Interviewer: The target is a bacterial F5/8 type C domain-containing protein, or possibly one domain of it: MPQPAPLKTALLEPSGILSTIWRRWFHSVGQSGYVDRGDPSAYDWTHADLTEDGTWRDLDLSSIIPETAKLVHLRVIVQDDAASSSLALRENGNSNLHNGNAVRTQAPDIVNEGEVLVKPDKNRKIEYNATNTTWTLINIVVRGWFL

The starting design is a 64-residue minibinder: MSEERIEAIFEYFLQQLQNNPDYEVPEDDREGLYRFFYRYMQRLFAGDDDDDAEDIRPFIRRRR

A model of the two together, with the target as the first chain:
């Protein structure tokens, strides 16, 4: 199973070779292709960070994912005072009707969440579309990515 | 394992090293570090003994 990079562990053994924990991590990522980001100290975006007007807008992942990330794994949490409000996510410019991703409120004032996989563009951006409403909560966090 | 995947893992590893204040990778040593890493990953996935890894200290310097 993939594990996050062991950032708190010494990189090198006294002999000068890579530490056992770092070697294990390289094997895990090389085998699976998935990089587990670990536990960031905060959500990457909250509803206050977004333009919530029902149109597609850019979400810039360039400070989070490497240029080599081919597919991004995100967790999305939403809450609104109405059902059927949605946060949709897509590859930039994707107009296909059947392959979109959205997390939708199911009942007033009840939190709902989902995980989505979205392909970033060459500039490490994706797009979001938040229903034009006054949201109680949107939280978005990157959990990891596939190489 | 493909060269593309090895390169992707290396780029992430290098980014983590550059963000770590305890280590540095001099610019002139980055290609040597990549060649070391490439051979290391290929041996690792060929089932070779991990303890055969060469000393990486010539390419990564501990600060202070």
């Amino acid at each position: 199973m993939p594990q996050p990079a062991p950032l708190k562990t010494a990189l090198l053994e006294p002999s000068g070779i890579l530490s056992t924990i770092w070697r294990r991590w390289f094997h895990s990522v090389g085998q699976s292709g998935y990089v587990d980001r670990g536990d960031p100290s905060a959500y990457d975006w909250t509803h206050a960070d977004l333009t919530e007007d029902g149109t597609w807008r850019d979400l810039d992942l360039s400070s989070i994912i490497p240029e080599t990330a081919k597919l991004v794994h995100l967790r999305v949490i939403v809450q609104d005072d109405a059902a059927s409000s949605s946060l949709a996510l897509r590859e930039n410019g994707n107009s296909n009707l059947h392959n979109g991703n959205a997390v939708r409120t199911q009942a007033p004032d009840i939190v709902n969440e989902g995980e989505v996989l979205v392909k970033p563009d060459k500039n490490r951006k994706i797009e979001y579309n938040a229903t034009n409403t006054t949201w109680t909560l949107i939280n978005i966090v990157v959990r990891g990515w596939f190489l | 394992m493909s060269e593309e995947r090895i390169e992707a893992i290396f780029e992430y590893f290098l980014q983590q090293l550059q963000n770590n204040p305890d280590y540095e990778v001099p610019e002139d040593d980055r290609e040597g570090l990549y060649r070391f890493f490439y051979r290391y990953m290929q041996r690792l996935f060929a089932g070779d003994d991990d303890d055969d890894a060469e000393d990486i200290r010539p390419f990564i310097r501990r600060r202070r």

How does it sit?

Designer: All structures and effects of edits here are computed predictions, not measurements. Binder I9, Y12 and F13 on the first helix, with F37, Y40, M41, L44 and F45 on the second, cover a target helix carrying W22, W25, F26 and H27. Binder Y23 and the tail lie along the target loop from L11 to L18.

Interviewer: The first trial makes N20->H, where the binder has no steady contact, and I56->F, whose isoleucine rests on target L12 and L18 and pairs backbones with G16. What happens?

Designer: The pair is predicted to boost binding and becomes the current lead. Binder H20 hydrogen-bonds to the target's L7 backbone, F56 keeps the isoleucine's partners, and R57 gains a backbone bond to target P14. Better anchoring of the target's loops may explain it, though neither edit is isolated.

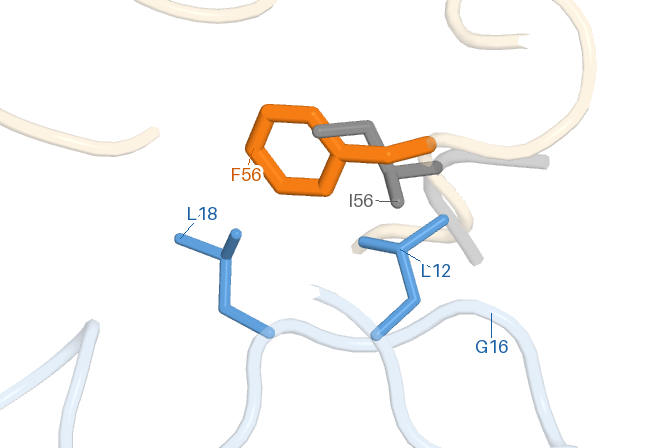
I56->F beside target L12, G16 and L18, with the old side chain gray, the new one orange and target residues blue. Each close-up shows one of several predicted models, with close polar atoms joined by dashes; some don't hold up in repeat predictions, and the text doesn't count them.

Interviewer: What about E11->A and Y12->L? The glutamate has no steady partner, while the tyrosine lies against target W25, V35 and W145.

Designer: Predicted affinity decreases, so the lead stands. The alanine finds no partner, and the leucine meets target V35 and L147 but neither tryptophan. Losing a broad ring against those aromatics is a plausible cost.

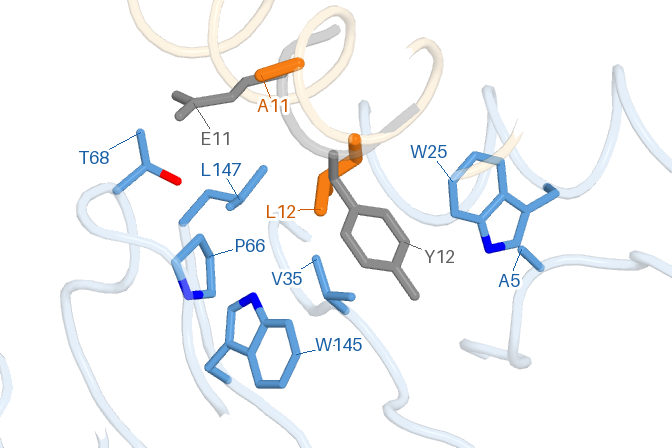
Y12->L and E11->A near target W25, V35, W145 and L147.

Interviewer: Next come A8->Y and I9->W. The alanine touches target T68 and L147, and the isoleucine F26, V29 and L147.

Designer: They are predicted to diminish binding greatly and are dropped. No reliable pose emerges, but two large rings side by side may crowd the helix off the target.

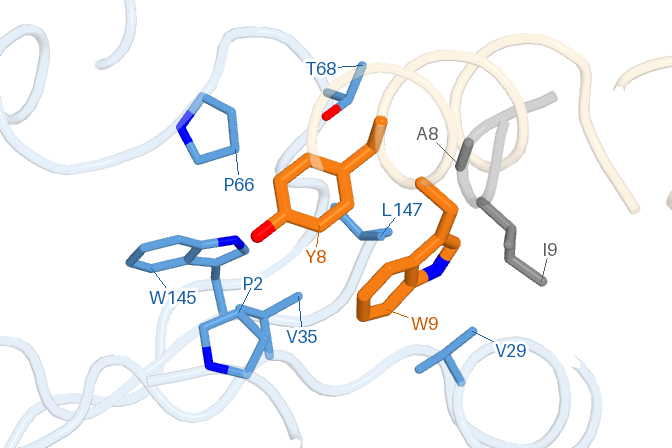
I9->W and A8->Y near target V29, T68 and L147.

Interviewer: Now E11->A returns with R5->Q. Binder E11 lacks a steady contact, and R5 hydrogen-bonds to the backbone of target G30 and Q31.

Designer: Predicted affinity increases sharply, making this the current lead. The pose shifts: binder Q5 bonds to the backbone of target G30 and S32 and rests on Y34. Binder A11 meets target E115, binder E7 forms a salt bridge with target R143, and binder A8 leaves target T68 and L147. The shorter glutamine may allow this seating, while alanine avoids placing an acid beside E115. I cannot divide the credit.

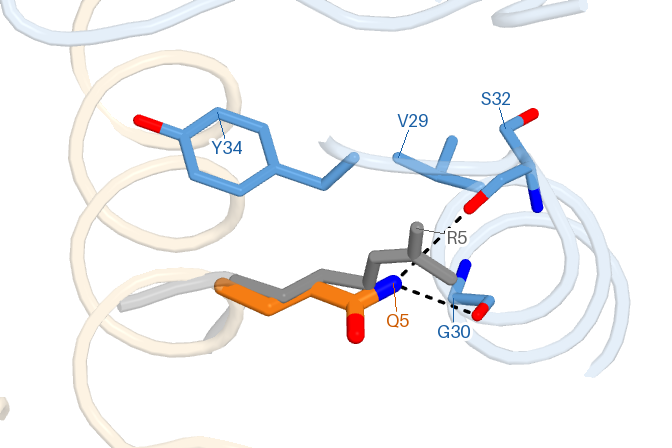
R5->Q near target G30, S32 and Y34, with the old binder laid onto the new pose.

Interviewer: How do Q15->L and E54->L fare? The glutamine hydrogen-bonds to target N101 and the L117 backbone, while the glutamate only grazes G16 and I17.

Designer: A large decrease in predicted affinity rules them out. Both leucines merely brush the target, and binder A11 loses target E115. A leucine side chain cannot hydrogen-bond, so losing the glutamine's amide is the likelier cause.

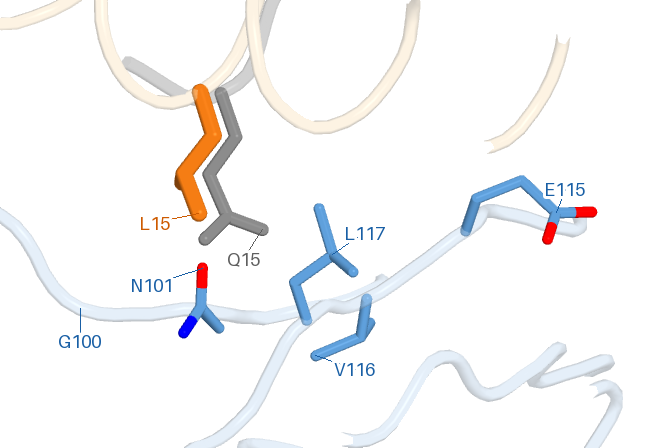
Q15->L beside target N101, E115 and L117.

Interviewer: Take F13->L and Y40->M. The phenylalanine nestles among target L11, W22, W25 and F26, and the tyrosine touches L18.

Designer: This is predicted to diminish binding substantially, and the lead stays. The leucine retains only target W25, whereas the methionine keeps L18 and adds F26. Binder Y12 and H20 also lose bonds to the target backbone. I suspect leucine underfills the aromatic pocket.

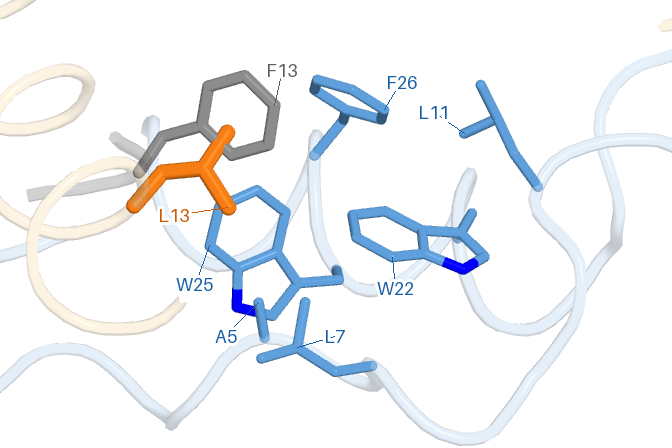
F13->L among target L11, W22, W25 and F26.

Interviewer: And Y12->F with Q15->L? The tyrosine now lies on target W25, L71 and L117 and bonds to the Q3 backbone. The glutamine bonds to N101 and L117.

Designer: Predicted affinity decreases steeply, so neither is kept, and the pose is uncertain. Both edits remove hydrogen-bonding groups. Since Q15->L also appears in an earlier steep decline, the tyrosine hydroxyl's own worth remains unclear.

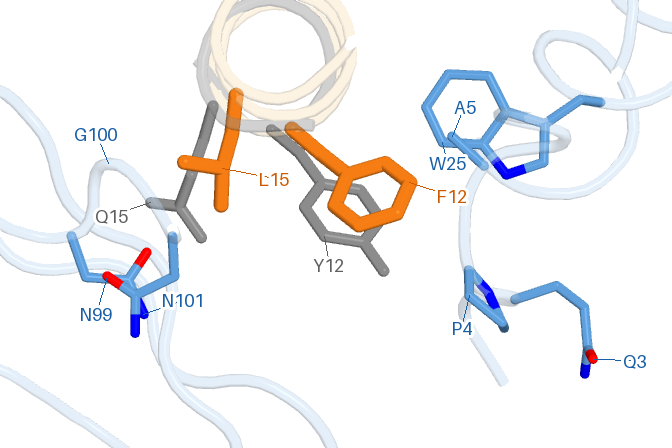
Y12->F and Q15->L near target Q3, W25 and N101, with the variant laid onto the earlier pose.

Interviewer: What of H20->V and L44->S? The histidine contacts target L7 and W22 and bonds to the T9 backbone. The leucine covers F26 and H27.

Designer: The pair is predicted to diminish binding considerably and is set aside. Valine keeps only target W22. Serine gains a hydrogen bond to target H27 but gives up F26. That bond probably cannot repay the lost nonpolar burial and loop anchoring.

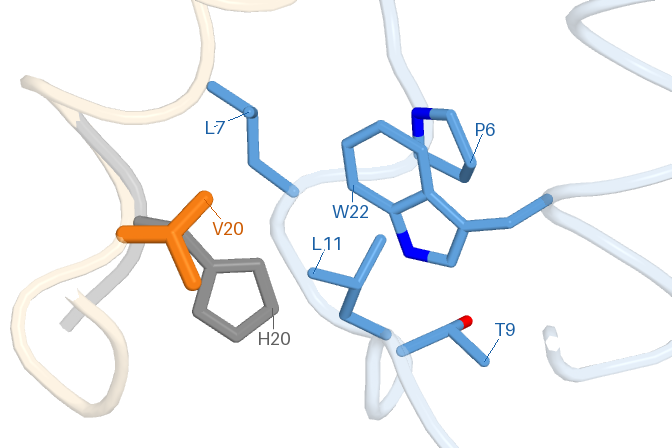
H20->V near target L7, T9 and W22.

Interviewer: Then there are L17->M, at a residue touching target L11, and F37->Y, at one touching F26.

Designer: Predicted affinity is essentially unchanged, and the lead remains. Methionine keeps target L11 and adds W22, tyrosine keeps F26, and binder F13 slips off target L11. These conservative swaps seem to preserve the hydrophobic cover overall.

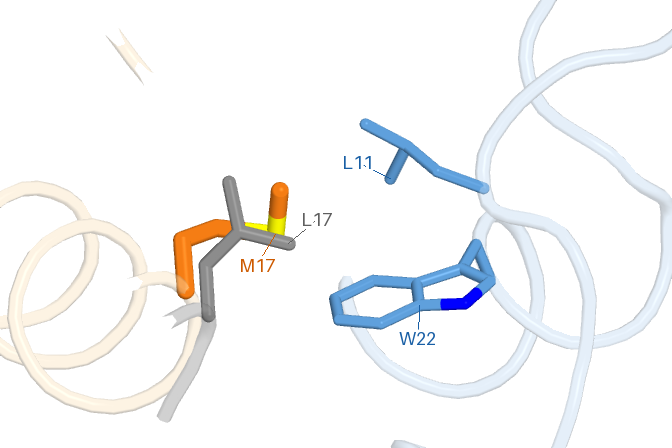
L17->M beside target L11 and W22.

Interviewer: Consider A8->S, F13->N, L17->I and R57->K. Binder A8 now sits against target Y34, H73 and F146, F13 fills the aromatic pocket, and L17 touches target L11. Binder R57 bonds to the backbone of target P14 and S15.

Designer: Predicted affinity decreases drastically, and all are discarded. Without a dependable pose I can only infer the cause. A small polar asparagine seems poorly suited to F13's pocket, though any of the others could contribute.

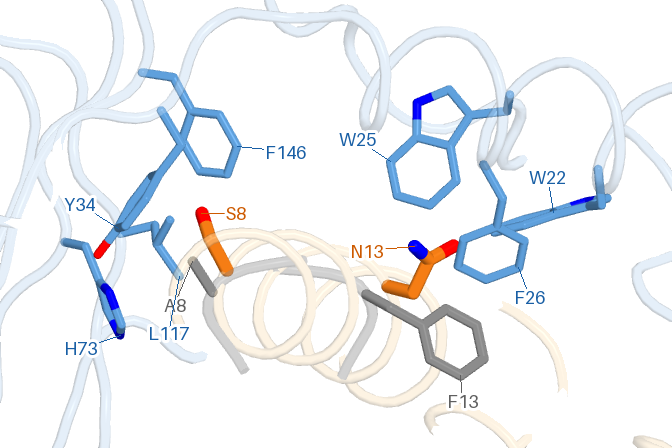
F13->N and A8->S near target W22, W25, F26 and Y34, with the variant laid onto the earlier pose.

Interviewer: What do L44->V and R57->F do? The leucine covers target F26 and H27, and the arginine runs along P14, S15 and G16.

Designer: They are predicted to diminish binding severely and go no further. The binder's placement is unresolved. Valine is shorter and less comfortable in a helix, while phenylalanine lacks arginine's hydrogen-bond donors, so either could matter.

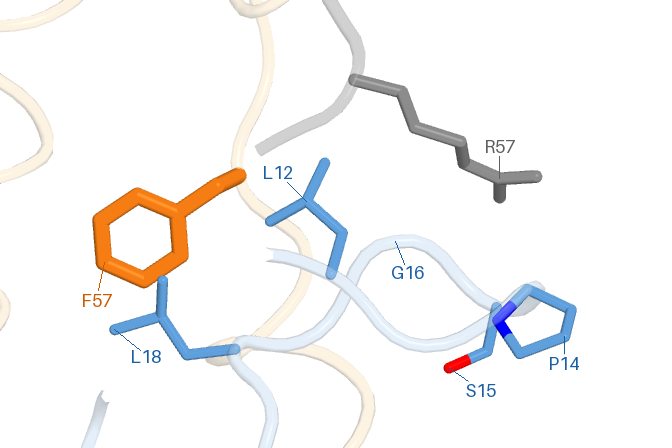
R57->F near target P14, S15 and G16, with the variant laid onto the earlier pose.

Interviewer: Another trial combines Q5->R, Q18->D, F45->L and I60->F. Binder Q5 engages target G30, S32 and Y34, and Q18 skims N99 and G100. Binder F45 covers target H27, G30 and Q31, and I60 touches L11 and L12.

Designer: There is a large decrease in predicted affinity, so the lead holds. The aspartate has no steady partner, the leucine loses target Q31, and the new phenylalanine loses target L12. Earlier contacts also return: binder A8 is back on target T68 and L147, and binder E7 leaves R143. This suggests that arginine at position 5 favors the old seating.

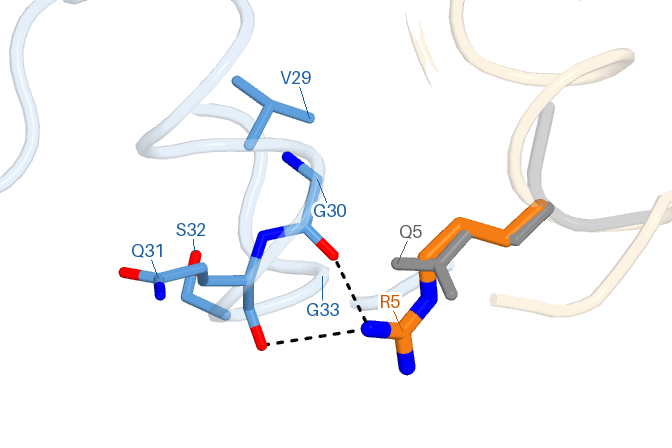
Q5->R near target G30, Q31 and G33, with the old binder laid onto the new pose.

Interviewer: How about E7->I and E54->Q? Binder E7 has the salt bridge to target R143, while E54 skirts G16 and I17.

Designer: Predicted affinity holds about level, and the edits are not adopted. The isoleucine rests on target E115, and the glutamine remains peripheral. Binder E4 takes over the bridge to R143, which may compensate.

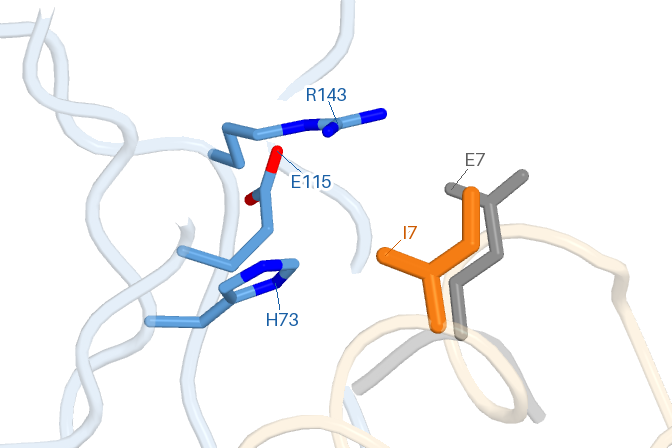
E7->I near target H73, E115 and R143.

Interviewer: And A8->Q with R57->Y? The alanine is tucked against target Y34, H73 and F146, and the arginine bonds to the P14 and S15 backbone.

Designer: These are predicted to diminish binding greatly, leaving the lead in place. No trustworthy pose results. Glutamine may not fit the alanine's space, and tyrosine may not reproduce the arginine's bonds.

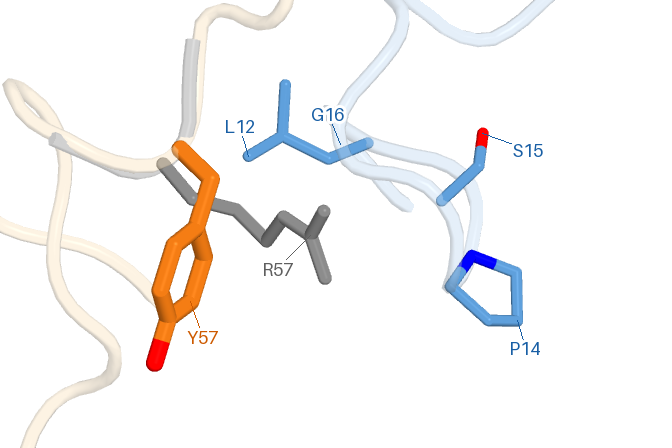
R57->Y near target P14, S15 and G16, with the variant laid onto the earlier pose.

Interviewer: Now take Q15->I, F45->R, R57->M and I60->G. Binder Q15 bonds to target N101 and L117, and R57 to P14 and S15. Binder F45 covers target H27, G30 and Q31, and I60 lies on L11 and L12.

Designer: Predicted affinity decreases heavily, and none is retained. The pose is too uncertain to read. The set removes hydrogen-bonding side chains and nonpolar packing together, so no single cause stands out.

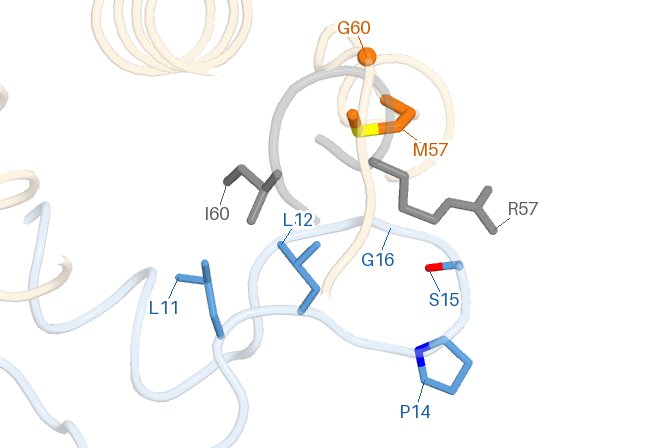
R57->M and I60->G near target L11, L12, P14 and S15, with the variant laid onto the earlier pose.

Interviewer: What follows from Y23->I and Y40->V? Binder Y23 lies along target A10, L11 and L12, bonding to the backbone of both leucines. Binder Y40 touches target L18.

Designer: They are predicted to diminish binding markedly and are left behind. The isoleucine has no steady contact, and the valine trades target L18 for F26. Binder Y12 and H20 lose backbone bonds too, so Y23 may help hold this stretch of target in place.

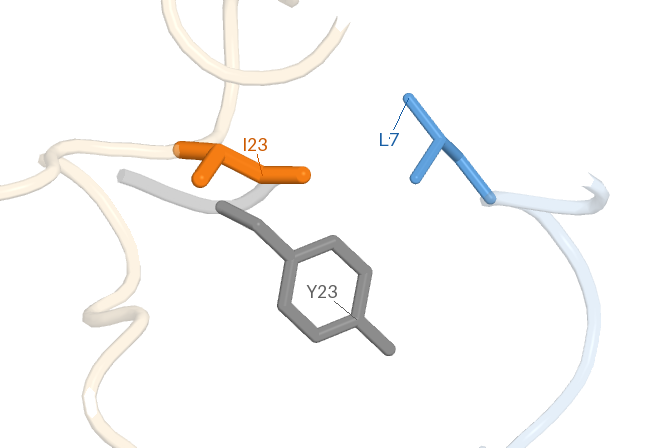
Y23->I with target L7, showing the old binder laid onto the new pose.

Interviewer: What about E7->R, Q18->R, F45->M and D50->S? Binder E7 bridges to target R143, Q18 skims N99 and G100, F45 covers H27, G30 and Q31, and D50 has no steady partner.

Designer: Predicted affinity increases, and this becomes the current lead. Methionine keeps the phenylalanine's partners, R18 just brushes target G100 to A102, and S50 remains free. Binder R7 sits near the like charge of target R143, although binder E4 picks up the salt bridge. These contacts do not clearly explain the gain.

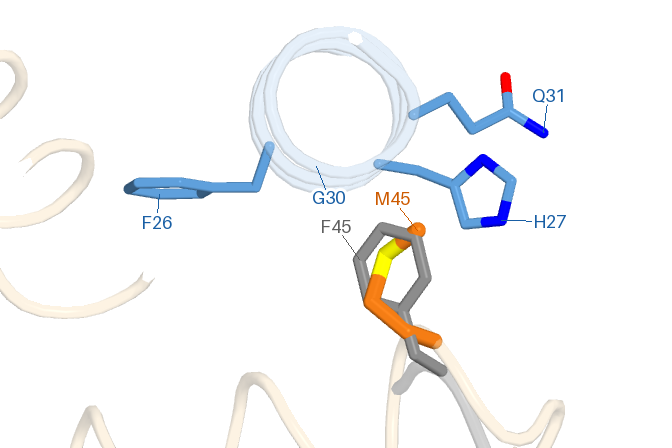
F45->M beside target H27, G30 and Q31.

Interviewer: Which design comes out best overall?

Designer: That one, with a confidently modelled interface and a large increase in predicted affinity over the start. It carries R5->Q, E7->R, E11->A, Q18->R, N20->H, F45->M, D50->S and I56->F: MSEEQIRAIFAYFLQQLRNHPDYEVPEDDREGLYRFFYRYMQRLMAGDDSDDAEDFRPFIRRRR

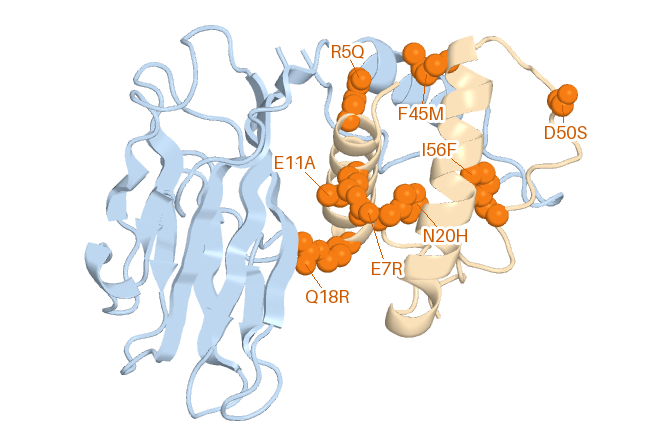
The final complex, with the target pale blue, the binder pale orange and changed side chains as orange spheres.

Interviewer: So what does this target want from a binder?

Designer: The predictions favor hydrophobic cover over target W22, W25 and F26, with aromatics at binder positions 12 and 13, isoleucine at 9 and leucine at 44. They favor small alanines at 8 and 11, and glutamine over arginine at 5. Around that core, binder Q15, H20, Y23 and R57 hydrogen-bond to the target backbone, while F56 and I60 cover its loop leucines. An acid at binder position 4 or 7 can pair with target R143, and conservative changes at 17 and 37 appear tolerated.

Because the edits come in groups, each preference is an inference. Still, the predictions argue against enlarging position 8, shrinking the core side chains, or replacing the hydrogen-bonding anchors with purely nonpolar residues.